Interviewer: We start with an antibody Fv against a Ruminococcus pre-peptidase C-terminal domain-containing protein.

Target: METKADETINGSIGFVNDKKEYDQYDWYMFNINERKHIIINTNSPEPFQYEIRLIGTDGEQTLSYTTCRGEIETIEYDLEPGRYYIRIYSSNYGEYEFSYNLNYDFNDG

Starting design: VH: QVQLQQSGPELVKPGVSVKISCKASGYTFTDHQIYWVKQRPGQGLEWIGWINPLIGKTKYNEKFKGKATLTADTSSSTASMQLSSLTSEDSAVYFCAREEGFLMLYWGQGTSVTVSS VL: DIVLTQSPASLAVSLGQRATISCRASESLEVYGTNELNWYQQKPGQPPKLLIYRASTLQSGIPARFSGSGSRTDFTLTINPVEADDVATYYCQQDYREPETFGSGTKLEIK

Computed backbone of the complex, before any changes:
């Protein structure tokens, strides 16, 4: 999913009841055209356990990560120009859908 | 196989500091957080906090802020905890454990710290 | 902080009998039907060992005579049948929120 900085994303993960499918992963992507310092914040209204990762331009390398269970968690990294990804992951808890918030922004350091 | 090898027992006087090490092997050190747990003799277990060795992020039980300082050295695959201004209340066995999905599956053998006058 | 109250503090059980250990949380540990309550076994001179997570899921390599049940604030560890190797102290632990906390422990002995 392509995203825009400085906007809060309200995501969901887990069981998608209307599709009867389990969604353990949410992927977001963004592009930058100059060197930036990214700050990523995430939290959830319910304290379910999930992980957030900042993924490099190859779509594989973890640049930064943390775990979250309700309270605001922050990760940061210095990025070179390119396309990057944010991955949200939670293990399968059964037929439940969980909501979280995601926001990222840039500063020049 | 995953192993966490902790440093040996410490017998120290009140008021000094001690550093406990936890050397990891059998996995990619930066892929998992390291938890620290305190156990006083005949007592239960207390969660001290964790460190993310990739980014250096830490979380502390408020009870241990100012007492414990968590660090990680990626070049040696070693997590460390420094305990400052030791008192008899700090006499305990201290464990490191590798976090996975908020679970403590792999534990170090424990490090005994004895604070005596 | 979430307080976990275990009972009993110690327990003596004959070989082959059932042992039951209770853990009560000061607030619900439930997130949409999932209970973030774990059970650990600790033998003298050893680190804790995970037995059960999410209240009722048996950890890989743990014998099926260990089982967990309960929800929200009331949880139970059951050992049936008790074997000599089960002499240890048992702790419940919550990872629902920080700081993570442990129960005070239940010492199991063979009578």
């Amino acid at each position: 999913m392509e995203t825009k900085a400085d906007e809060t994303i309200n995501g969901s993960i887990g069981f998608v009841n209307d599709k009867k499918e389990y969604d353990q992963y949410d992927w977001y992507m963004f592009n930058i055209n100059e060197r930036k310092h990214i700050i990523i914040n995430t939290n959830s209204p319910e304290p379910f356990q999930y992980e957030i990762r900042l993924i490099g331009t190859d779509g594989e390398q973890t640049l930064s990560y943390t775990t979250c269970r309700g309270e605001i968690e922050t990760i940061e990294y210095d990025l070179e120009p390119g396309r990057y990804y944010i991955r949200i992951y939670s293990s399968n808890y059964g037929e439940y859908e969980f909501s979280y918030n995601l926001n990222y922004d840039f500063n020049d350091g | 196989q995953v192993q966490l090898q902790q440093s040996g027992p410490e017998l120290v006087k009140p008021g000094v500091s001690v550093k406990i090490s936890c050397k990891a092997s059998g996995y990619t050190f930066t892929d998992h957080q390291i938890y620290w747990v305190k156990q006083r003799p005949g007592q239960g277990l207390e969660w001290i906090g964790w460190i993310n060795p990739l980014i250096g992020k830490t979380k502390y039980n408020e009870k241990f802020k100012g007492k414990a300082t968590l660090t990680a050295d990626t070049s040696s695959s070693t997590a460390s905890m420094q305990l400052s201004s030791l008192t008899s209340e700090d006499s305990a066995v201290y464990f490191c454990a590798r976090e996975e999905g908020f679970l403590m599956l792999y534990w170090g053998q424990g490090t005994s710290v004895t604070v005596s006058s | 902080d979430i307080v976990l109250t275990q009972s009993p503090a110690s327990l003596a059980v004959s070989l082959g009998q059932r042992a039951t250990i209770s853990c009560r949380a000061s607030e619900s540990l439930e997130v949409y039907g999932t209970n973030e309550l774990n059970w650990y076994q600790q033998k003298p001179g050893q680190p804790p060992k995970l037995l059960i997570y999410r209240a009722s899921t048996l950890q890989s390599g743990i014998p099926a005579r260990f089982s967990g049940s309960g929800s929200r604030t009331d949880f139970t560890l059951t050992i049936n049948p008790v074997e000599a190797d089960d002499v240890a102290t048992y702790y419940c632990q919550q990872d629902y929120r920080e700081p993570e906390t442990f129960g005070s422990g239940t010492k199991l002995e063979i009578k």

How does it sit?

Designer: Numbering each chain sequentially, heavy CDR-H1 and CDR-H2 grip the target strand around Y65, while heavy F102 lies against target Q49, T67 and R69. The light chain covers the loops around target F48 and Y93, and its E98 and E100 form salt bridges with target R69. All structures and outcomes here come from computation, not measurement.

Interviewer: Would you expect the first trial, L to Y at heavy position 54 with D to T at light 95, to help engagement?

Designer: No, it should hinder it greatly. Heavy L54 rests against target S64 and Y65, and light D95 hydrogen-bonds to Q49 and R69. The variant has no reliable pose, and either swap could be responsible.

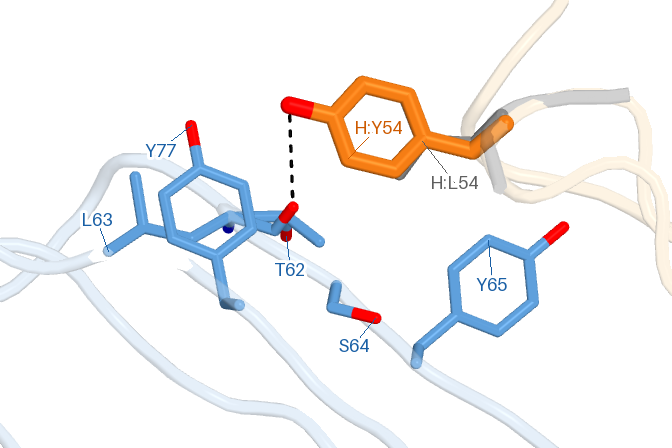
L to Y at heavy 54 near target S64 and Y65, with the old side chain gray, the new orange and target residues blue. Dashes in these pictures mark polar contacts in a single prediction; only those that persist from model to model count as bonds in the text.

Interviewer: How do F to Y at heavy 102 and R to A at light 54 affect the bound state?

Designer: It is predicted to be destabilised. The tyrosine gains hydrogen bonds to the backbone of target Y50 and E51 but leaves R69. Alanine forfeits arginine's bonds to target S91 and Y93. The losses may outweigh the gains.

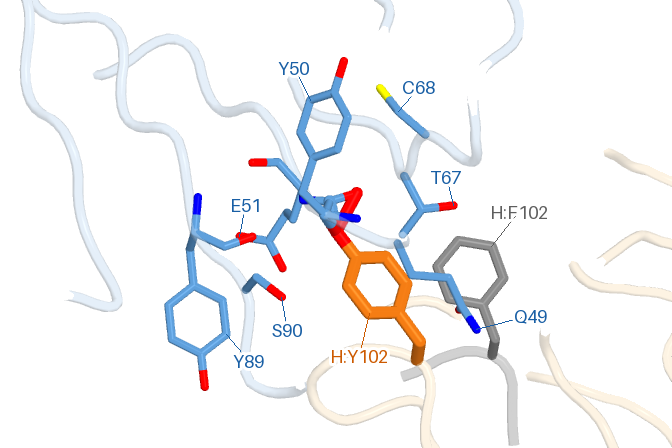
F to Y at heavy 102, with target Q49, Y50, E51 and T67.

Interviewer: Is the target bound less tightly after H to F at heavy 32 and Y to L at light 32?

Designer: No, about equally tightly in the model. Heavy 32 bonds to target Y65 through its backbone, which phenylalanine preserves. The light-chain leucine trades target E46, Y96 and F98 for Y93.

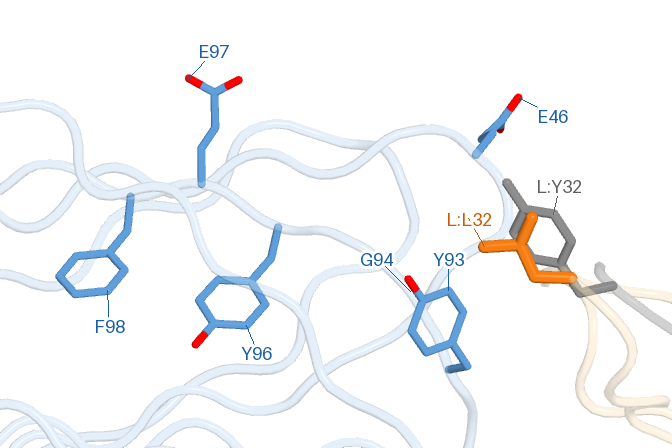
Y to L at light 32, with target E46, Y93, Y96 and F98.

Interviewer: Should D to I at heavy 31 with Q to S at heavy 33 bind worse than the incumbent?

Designer: Yes, worse by prediction, with uncertain placement. Heavy D31 only grazes target R53 and Y65, while Q33 hydrogen-bonds to T67. Serine may be too short for that, though neither swap is isolated.

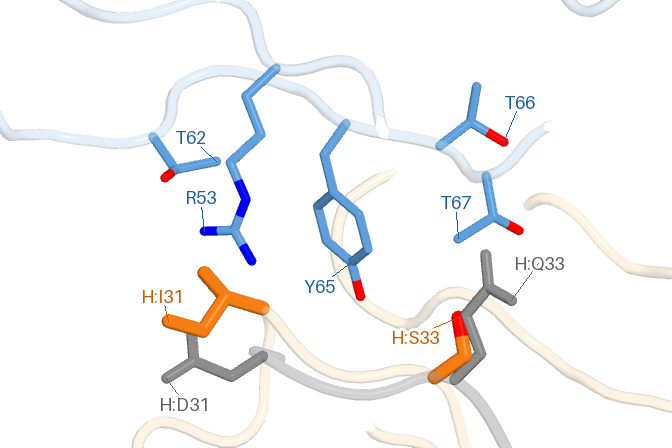
D to I at heavy 31 and Q to S at heavy 33, with target R53, Y65 and T67.

Interviewer: Do L to I at heavy 54 and T to I at light 34 disrupt association?

Designer: Yes, the model expects so. The original residues touch target S64 and Y65, and Y93, respectively. No dependable pose shows what replaces those contacts.

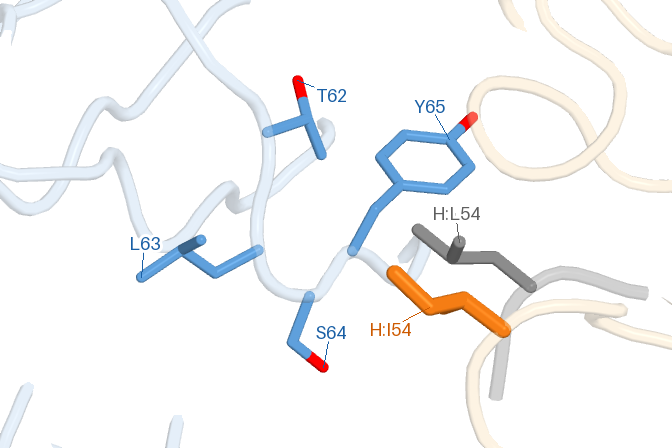
L to I at heavy 54, with target S64 and Y65.

Interviewer: Would L to I at heavy 54 alone improve our hit?

Designer: No, it is a predicted setback, again without a trustworthy pose. This swap suffices to do harm. With tyrosine also in a losing variant, I infer that leucine's particular shape suits target S64 and Y65.

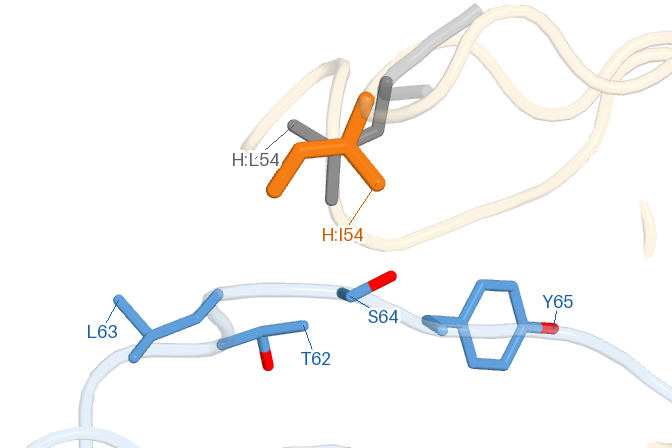
L to I at heavy 54, beside target T62 through Y65.

Interviewer: Would N to W at heavy 52 with K to Y at heavy 57 help engagement?

Designer: No, it should hinder it severely. Heavy N52 bonds to target Y65's backbone, while K57 bonds to T66 and pairs with E73. The aromatics bring bulk and remove the charge, and their placement is unresolved.

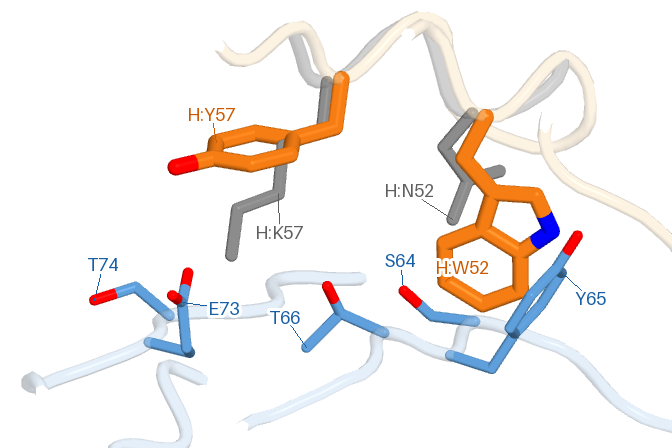
N to W at heavy 52 and K to Y at heavy 57, overlaid on the earlier pose near target Y65, T66 and E73.

Interviewer: What about the bound state with N to I at heavy 52 and K to I at heavy 57?

Designer: It is strongly destabilised in the prediction, with no settled pose. Isoleucine's side chain supplies neither hydrogen bond nor salt bridge, so lost polar chemistry could explain both trials at these positions.

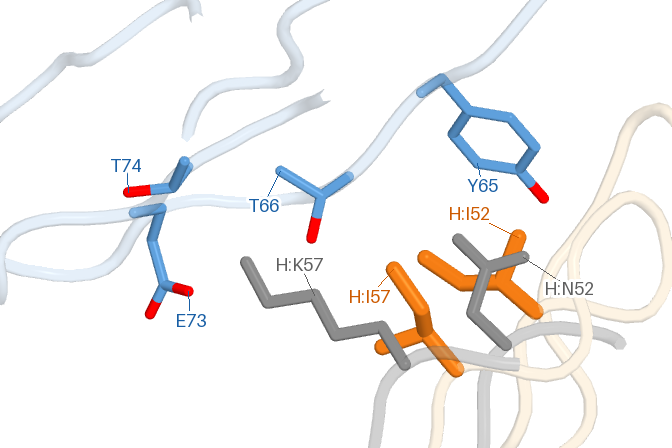
N to I at heavy 52 and K to I at heavy 57, with target Y65, T66 and E73.

Interviewer: Does Q to Y at heavy 33 loosen binding?

Designer: No, predicted binding is about the same. Tyrosine replaces glutamine's hydrogen bond to target T67 with one to that residue's backbone, and leans against Y65 and T67, apparently an even trade.

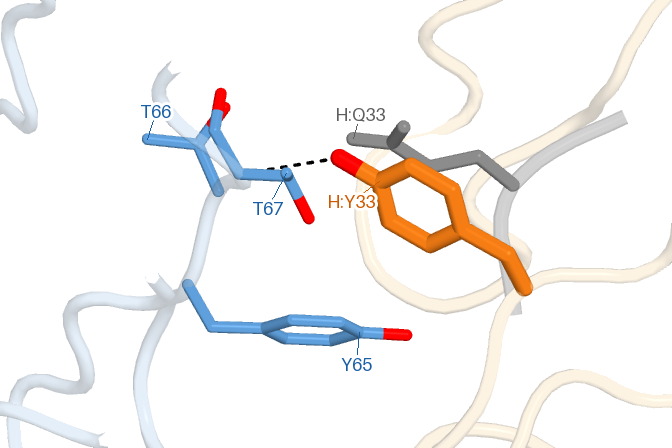
Q to Y at heavy 33, with target Y65 and T67.

Interviewer: Should K to P at heavy 59 with E to L at light 36 bind worse?

Designer: No, it should bind better, and it becomes the incumbent. Heavy K59 only brushes target E71, and proline makes no lasting contact. Light 36 exchanges a hydrogen bond to target Y93 for packing against Q49. That packing may help, but the swaps arrive together.

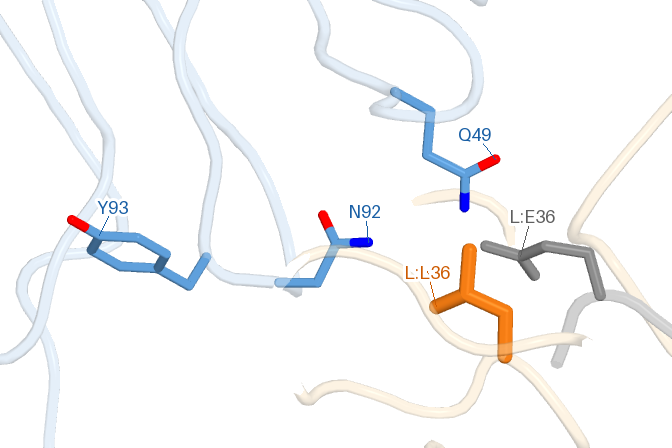
E to L at light 36, with target Q49, N92 and Y93.

Interviewer: Does E to Y at light 98 disrupt association?

Designer: Yes, according to the prediction. Both residues lie against target R69, but tyrosine lacks the negative charge that complements arginine, which may be the cost.

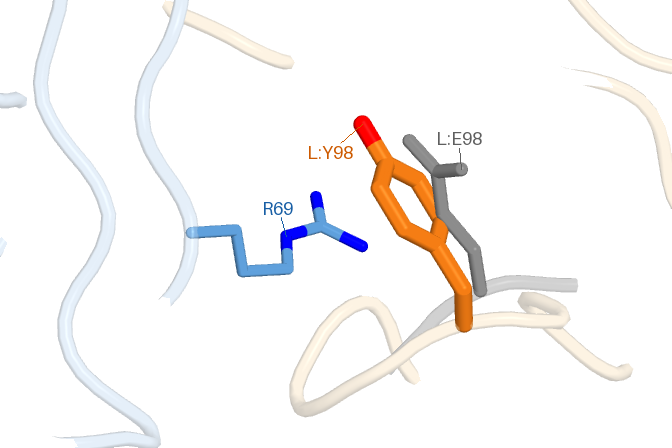
E to Y at light 98, with target R69.

Interviewer: Would I to T at heavy 55 with G to D at heavy 101 be an improvement?

Designer: Yes, a predicted improvement, and both carry forward. Two marginal contacts firm up: threonine settles against target S64, and aspartate hydrogen-bonds to Y89. Small polar groups plausibly suit these hydroxyl-bearing neighbours, though I cannot divide the credit.

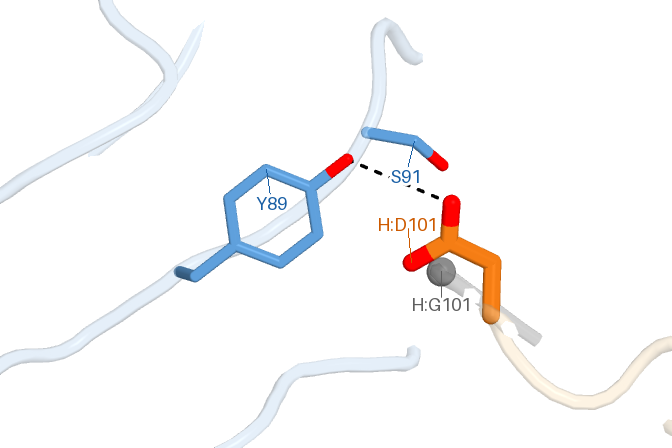
G to D at heavy 101, with target Y89 and S91.

Interviewer: Would Y to F at light 32 with E to D at light 98 help engagement?

Designer: No, it should hinder it. Phenylalanine keeps target E46, Y96 and F98, and aspartate keeps the R69 salt bridge, so these contacts don't explain the decline. Elsewhere, heavy T55 loses target S64 and heavy F102 loses Y50.

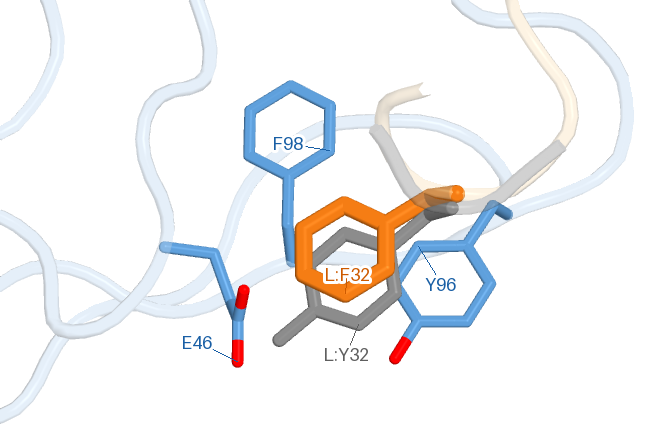
Y to F at light 32, with target E46, Y96 and F98.

Interviewer: How does D to N at light 95 affect the bound state?

Designer: It is essentially unaltered in the model. The side-chain bond to target Q49 disappears, but the backbone bonds to Q49 and R69 persist, suggesting the charge is dispensable here.

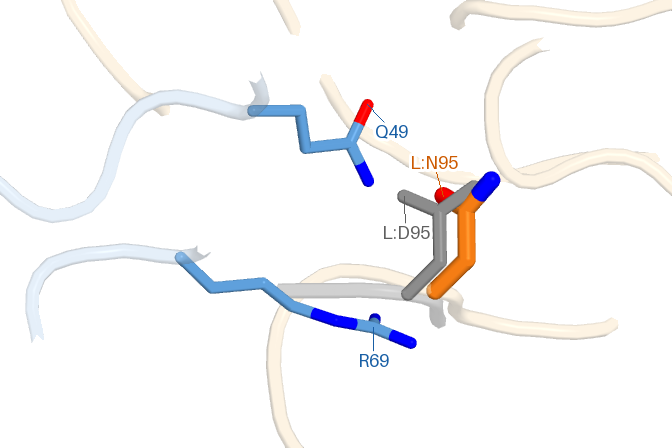
D to N at light 95, with target Q49 and R69.

Interviewer: Is binding looser after P to K at heavy 59?

Designer: No, it is predicted to be tighter, making this the incumbent. Where proline has no stable partner, the restored lysine forms a salt bridge with target E73. In hindsight, light L36 probably drove the earlier gain, although the background has changed.

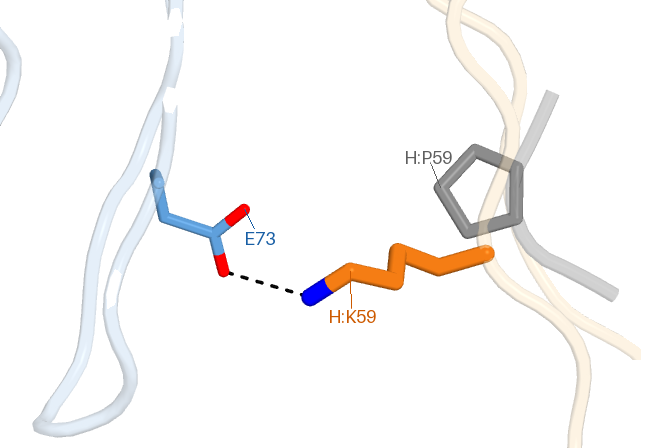
P to K at heavy 59, with target E73.

Interviewer: Should T to F at heavy 30 with K to S at heavy 57 bind worse?

Designer: Yes, it is expected to. Heavy 30 keeps its backbone bond to target Y65, but serine loses lysine's salt bridge with E73, the likelier cause.

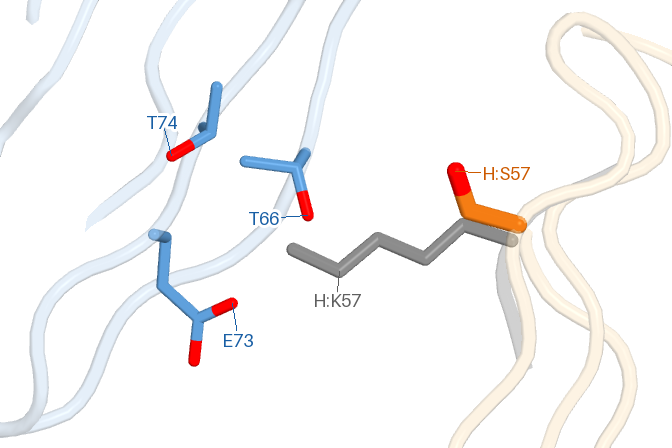
K to S at heavy 57, with target T66 and E73.

Interviewer: Does N to L at heavy 52 disrupt association?

Designer: Yes, in the model. Leucine touches target Y65 and T66 but cannot make asparagine's bond to Y65's backbone, and heavy T30 loses its own bond there. Packing seems a poor substitute.

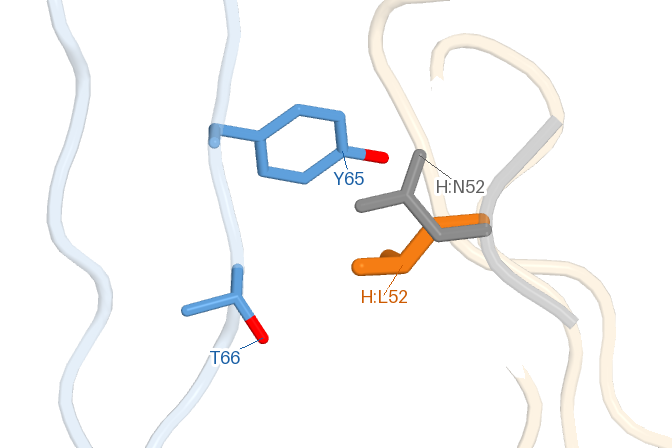
N to L at heavy 52, with target Y65 and T66.

Interviewer: Which design is best overall?

Designer: The one carrying E to L at light 36, I to T at heavy 55 and G to D at heavy 101, with heavy K59 restored. It has a confident pose and is predicted to bind far better than the start.

Final design: VH: QVQLQQSGPELVKPGVSVKISCKASGYTFTDHQIYWVKQRPGQGLEWIGWINPLTGKTKYNEKFKGKATLTADTSSSTASMQLSSLTSEDSAVYFCAREEDFLMLYWGQGTSVTVSS VL: DIVLTQSPASLAVSLGQRATISCRASESLEVYGTNLLNWYQQKPGQPPKLLIYRASTLQSGIPARFSGSGSRTDFTLTINPVEADDVATYYCQQDYREPETFGSGTKLEIK

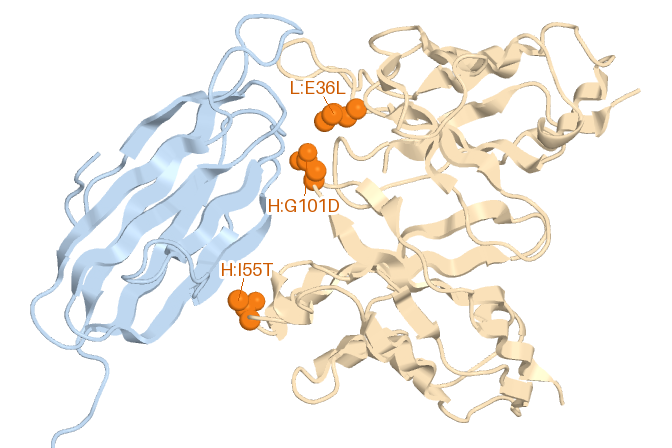
The final complex, with the target pale blue, the binder pale orange and side chains differing from the start as orange spheres.

Interviewer: What does this target want from a binder?

Designer: The predictions favor hydrogen bonds along its Y65 strand, from heavy N52, Q33 or Y33, and the backbone of heavy 30 and 32, with heavy L54 alongside. They favor complementary charges: heavy K57 and K59 at target E73, and light E98 and E100 at target R69. Heavy F102 and light L36 cover target Q49, while heavy D101 and light R54 bond to S91, and heavy T55 meets S64, though these five are never changed alone.

Light 95 tolerates asparagine. Avoid hydrophobic replacements at heavy 52, isoleucine at heavy 54, and losing the charge at heavy 57, heavy 59 or light 98.